Engineer: What surface of the target does this binder cover?

Analyst: The target is an NADPH-dependent FMN reductase from Pseudomonadota. The binder, a nanobody, covers a mostly hydrophobic patch formed by its last helix, its tail and a neighbouring loop. Nothing here is measured: structures and binding effects alike are computed predictions.

Engineer: The target sequence is: MKTLLFVYASQSGHTHALVTAAAAAAGGEDNVAVRVLPALQAGIDDLLACQALVLATPENFGYMAGALKDFLDRTFYPAQGKVEGLPYAVIISAGNDGQGALTAIRRIASGYPLHEALPPLLVKGEVTPQVLAEAAELGATLAAALSIGML

The starting nanobody is: ELQLVESGGGLVQAGGSLTVSCAASGRVRITLKSGWSRQAPGKERELVAGITGGGEKFYADTVKGRFTISRDNAKNTLYLQMNSLKPEDTAMYYCAALAVTLAGIPGLYWGQGTQVTVSG

How do they meet?

Analyst: Numbering is sequential along each chain, not by an antibody scheme. In CDR1, K33 lies against target M150 and hydrogen-bonds to the backbone of target L151. In CDR3, L98, V100 and P106 cover target L118 and P119, while L108 meets target A144 and I148. Framework residues L47 and W110 rest on target M150 and I148, respectively. Each design is compared with the parent, the best so far.

Engineer: Does L98M/G107D raise, lower or preserve binding?

Analyst: It sharply lowers predicted binding. In the parent's CDR3, L98 contacts target L118 and A145, and G107 grazes target E137 and T141. An aspartate might repel E137, but no reliable pose emerges to check that.

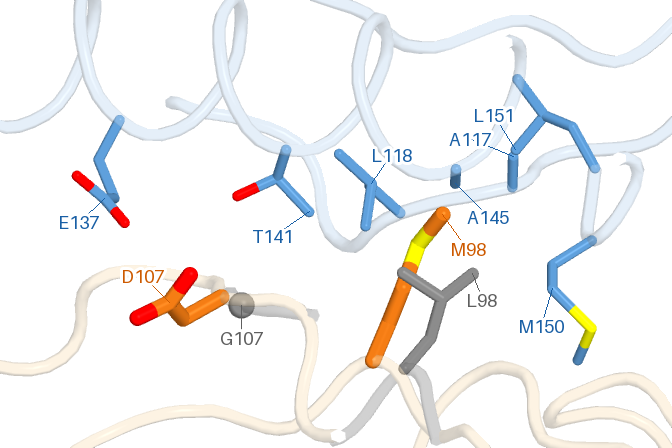
L98M/G107D is shown near target L118, E137 and A145, with old side chains gray, new ones orange and target residues blue. Each close-up shows one of several predicted models, with close polar atoms joined by dashes; a bond that most other predictions lack is treated as absent in the text.

Engineer: Does G35V/F58M bind less or more avidly than the parent?

Analyst: More avidly, by prediction, so it becomes the parent. In CDR1, valine settles against target M150, which glycine only brushed. In CDR2, position 58 loses a faint contact with target G149. Binder K33 gains a hydrogen bond to M150's backbone, and binder L108 also reaches M150. Enclosing that methionine plausibly helps, though neither swap is tested alone.

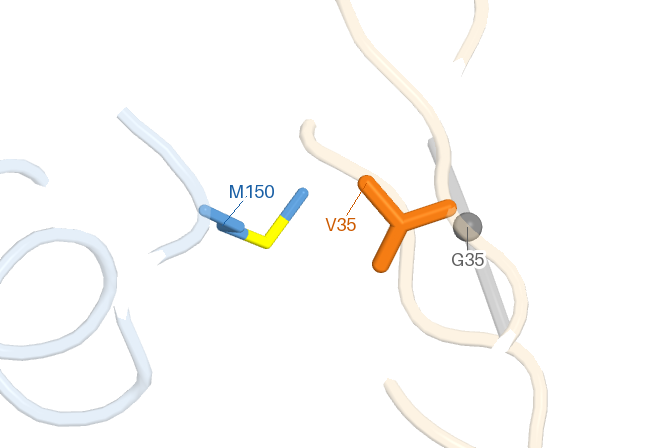
G35V is shown beside target M150.

Engineer: True or false: L32Y/G107Y would favor binding.

Analyst: False; it is predicted to disfavor binding strongly. Both tyrosines make fuller contacts than the residues they replace, Y32 in CDR1 with target L118 and P119, and Y107 with target E137. But binder L108 loses target I148, suggesting that the added bulk disturbs the fit.

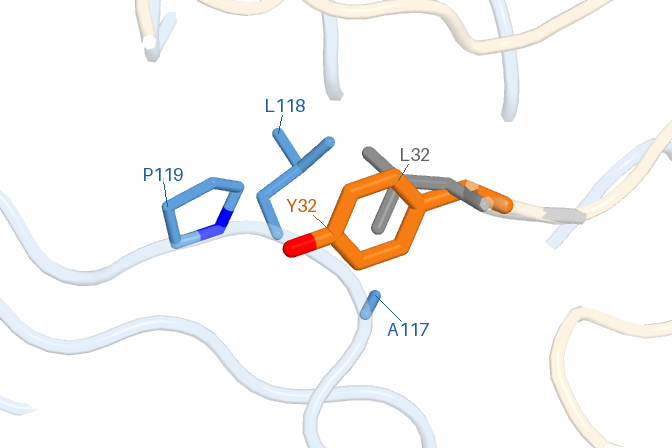
L32Y is shown with target A117, L118 and P119.

Engineer: How does L32P/S34N/I105L/G107L affect recognition?

Analyst: Predicted recognition suffers greatly, with no dependable pose. The original residues only skim the target, L32 at the loop, S34 at M150, and I105 and G107 at the helix. Adding proline or removing glycine could strain the binder's backbone.

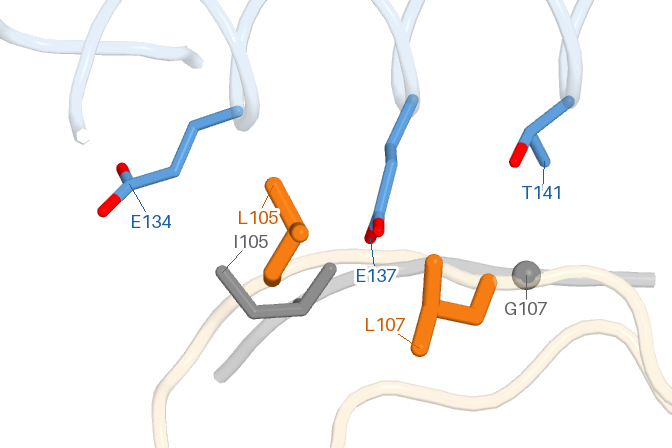
G107L/I105L is shown near target E134, E137 and T141.

Engineer: Should V35Y/P106H be avoided?

Analyst: Yes, predicted binding drops steeply, and the binder's placement becomes uncertain. The parent's V35 fits against target M150, and its P106 against target L118 and P119. Larger, more polar rings may suit one or both sites poorly.

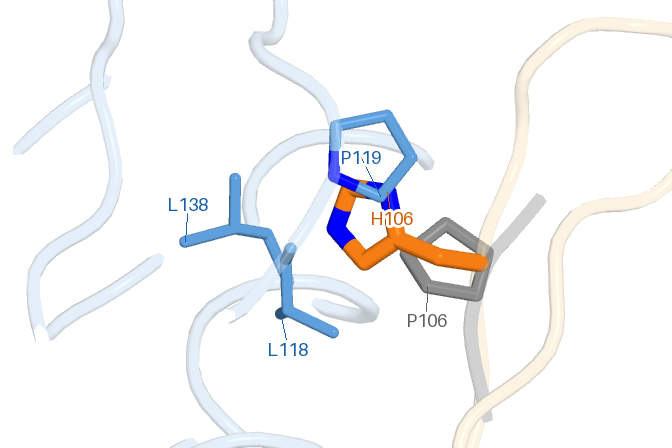
P106H is shown with target L118, P119 and L138.

Engineer: Does L32V/A96Y raise, lower or preserve binding?

Analyst: It lowers predicted binding. In CDR3, Y96 presses on target I148 and M150, which alanine hardly reached, and binder P106 gains target L138. V32 keeps only a light touch on target A117, losing those on L118 and P119. These contacts don't readily explain the decline.

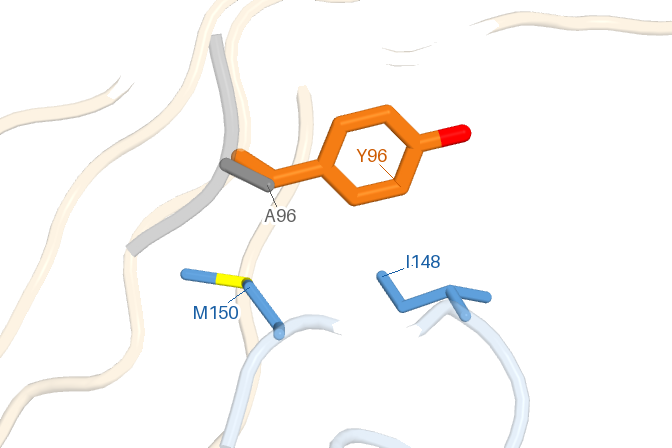
A96Y is shown beside target I148 and M150.

Engineer: Does K33T/L108R bind less or more avidly?

Analyst: Far less avidly in the prediction, and in a different pose. Binder K33's hydrogen bonds to the tail disappear, as do L108's contacts with target A144, A145, I148 and M150. Instead, T33 hydrogen-bonds to target E137 and T141, and R108 forms a salt bridge with target E29. These polar pairings apparently cannot replace the original fit.

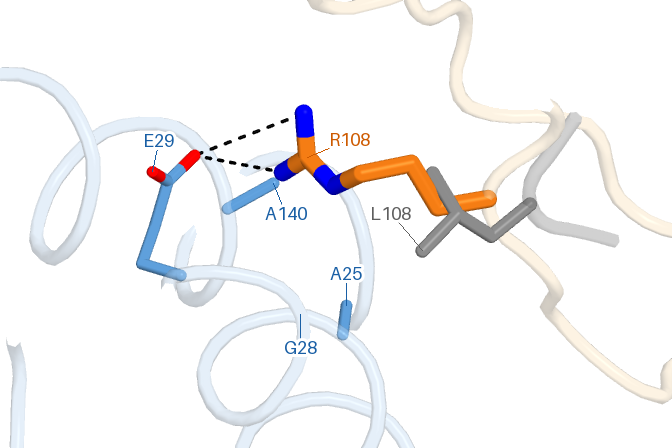
L108R is shown near target A25, G28 and E29, with the old binder laid onto the new pose.

Engineer: True or false: L32Y/S34M/V35Y/I105Y would favor binding.

Analyst: False; expected binding is much weaker, with no trustworthy pose. Three lightly contacting residues grow, and tyrosine replaces the valine against target M150. Crowding is plausible, but no single swap can be blamed.

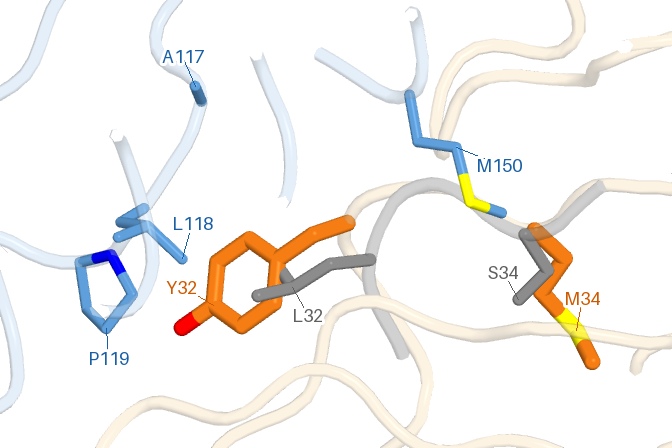
L32Y/S34M is shown with target L118, P119 and M150.

Engineer: What does L32W/K33L/A96V/A97I do to recognition?

Analyst: Modelled recognition suffers badly, and no clear pose emerges. Leucine cannot make K33's side-chain hydrogen bonds to the tail. The other swaps add bulk where the parent just brushes the target's loop, I148 and M150.

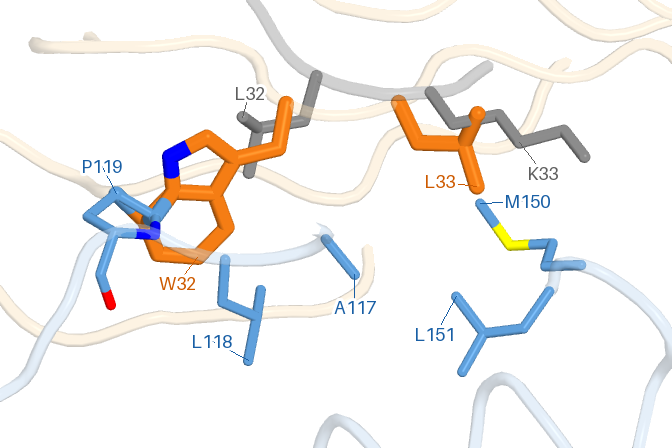
L32W/K33L is shown near target L118, M150 and L151.

Engineer: Should L32K/K33F/A96I/L98I be avoided?

Analyst: Yes, computed binding falls sharply, leaving the pose unresolved. Phenylalanine removes the amine that bonds to the tail, and a lysine at 32, beside the target's loop, probably cannot substitute. Isoleucine at 98 also reshapes a side chain that rested on target L118.

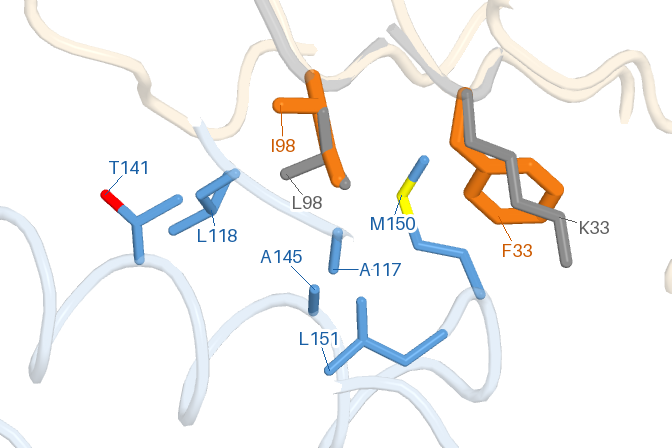
L98I/K33F is shown near target L118, M150 and L151, with the variant laid onto the parent's pose.

Engineer: Does L98S/L108M raise, lower or preserve binding?

Analyst: It greatly lowers predicted binding, with no credible pose. In the parent, L98 covers target L118, and L108 bridges the helix and M150. Serine gives up hydrophobic surface and methionine is more flexible, so either could loosen the fit.

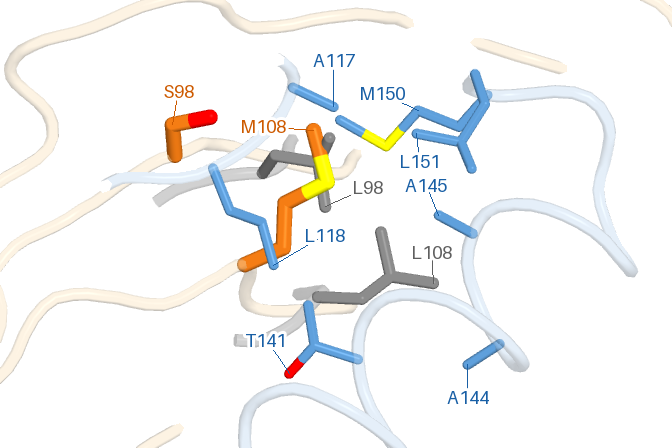
L108M/L98S is shown with target L118, A144 and M150.

Engineer: Does S34N/L98M bind less or more avidly?

Analyst: Less avidly, by prediction. N34 grazes target M150 as serine did. M98 keeps target L118 and adds A145, M150 and L151, but binder L108 loses target I148. The longer side chain may gain its contacts at a neighbour's expense.

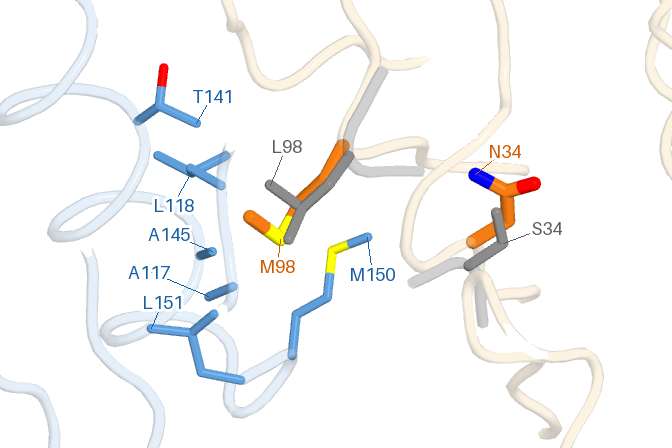
L98M/S34N is shown near target L118, A145, M150 and L151.

Engineer: True or false: I30E/L32I/A97Q/P106S would favor binding.

Analyst: True, as predicted, and this becomes the parent. I32 sits against target L118, which leucine only skimmed. S106 keeps L118, loses target P119 and gains a backbone hydrogen bond to target T141. Position 30 in CDR1 still makes no lasting contact, and 97 still just brushes target M150. Binder K33 loses its bond to target L151 but keeps the one to M150. The gains at 32 and 106 may outweigh the losses, though no swap is isolated.

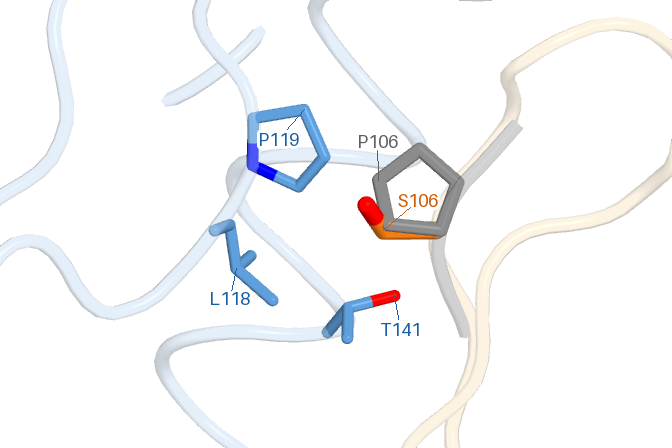
P106S is shown with target L118, P119 and T141.

Engineer: How does K33L/V35M/V100M/I105K affect recognition?

Analyst: Predicted recognition suffers severely, and the pose changes. Positions 33 and 35 leave target M150 for L132 and P129, respectively. In CDR3, position 100 loses target P119, and 105 loses target E134 and E137, against which the parent's isoleucine lies. Lysine might seem suited to those glutamates, yet K105 finds no stable partner.

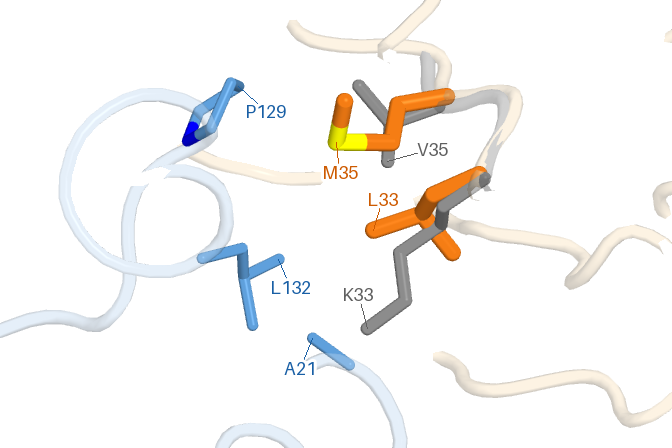
K33L/V35M is shown near target P129 and L132, with the old binder laid onto the new pose.

Engineer: Should V35R/V100A/I105H/L108Y be avoided?

Analyst: Yes, expected binding drops heavily, and the binder cannot be placed reliably. Arginine puts charge where valine met target M150, alanine shortens the side chain on target P119, and rings replace two aliphatic residues along the helix. Any of these could spoil the fit.

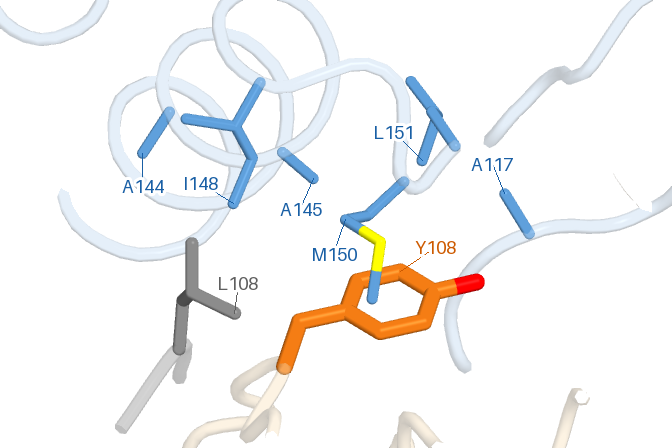
L108Y is shown with target A144, I148 and M150.

Engineer: Does Q97A/S106P raise, lower or preserve binding?

Analyst: It raises predicted binding, and both reversions are kept. A97 touches target M150 as lightly as glutamine did. P106 retains target L118 and the backbone hydrogen bond to T141, while adding close contact with L138 and T141. That bond evidently needs no serine hydroxyl, and proline's nonpolar ring may fill the site better, though the two swaps are not separated.

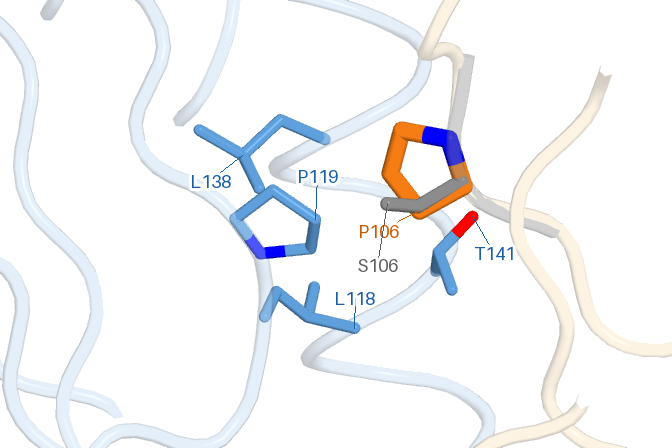
S106P is shown with target L118, P119, L138 and T141.

Engineer: Which design is best overall?

Analyst: That one, which carries I30E/L32I/G35V/F58M and is predicted to bind far better than the start, with a confidently modelled interface. Its sequence is: ELQLVESGGGLVQAGGSLTVSCAASGRVRETIKSVWSRQAPGKERELVAGITGGGEKMYADTVKGRFTISRDNAKNTLYLQMNSLKPEDTAMYYCAALAVTLAGIPGLYWGQGTQVTVSG

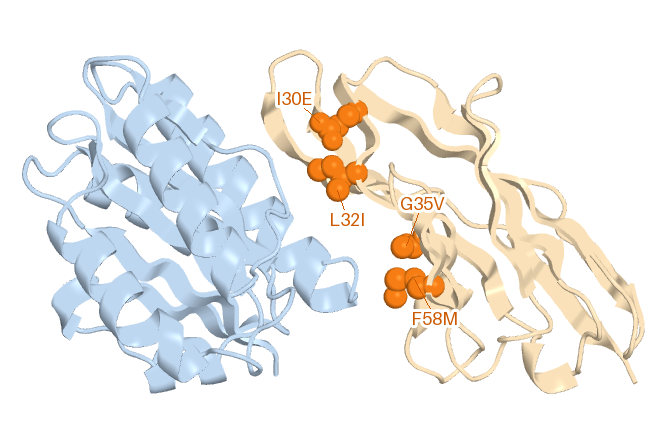
The whole final complex is shown with the target pale blue, the binder pale orange and side chains that differ from the start as orange spheres.

Engineer: What does this target want from a binder?

Analyst: The predictions favor modestly sized nonpolar side chains, secured by hydrogen bonds. Target M150 is surrounded by binder V35, L108 and K33, whose amine also bonds to the tail's backbone. Target L118 takes binder I32, L98 and P106, and target P119 takes V100. Along the helix, binder I105 lies on E134 and E137, P106 bonds through its backbone to T141, and L108 and W110 cover I148.

The predictions disfavor designs that replace K33, L98 or L108, enlarge V35 or G107, or put aromatics at 32, although all those swaps come in combinations. Extra contacts alone are a poor guide: the favored designs improve the fit around target L118 and M150 while preserving the pose.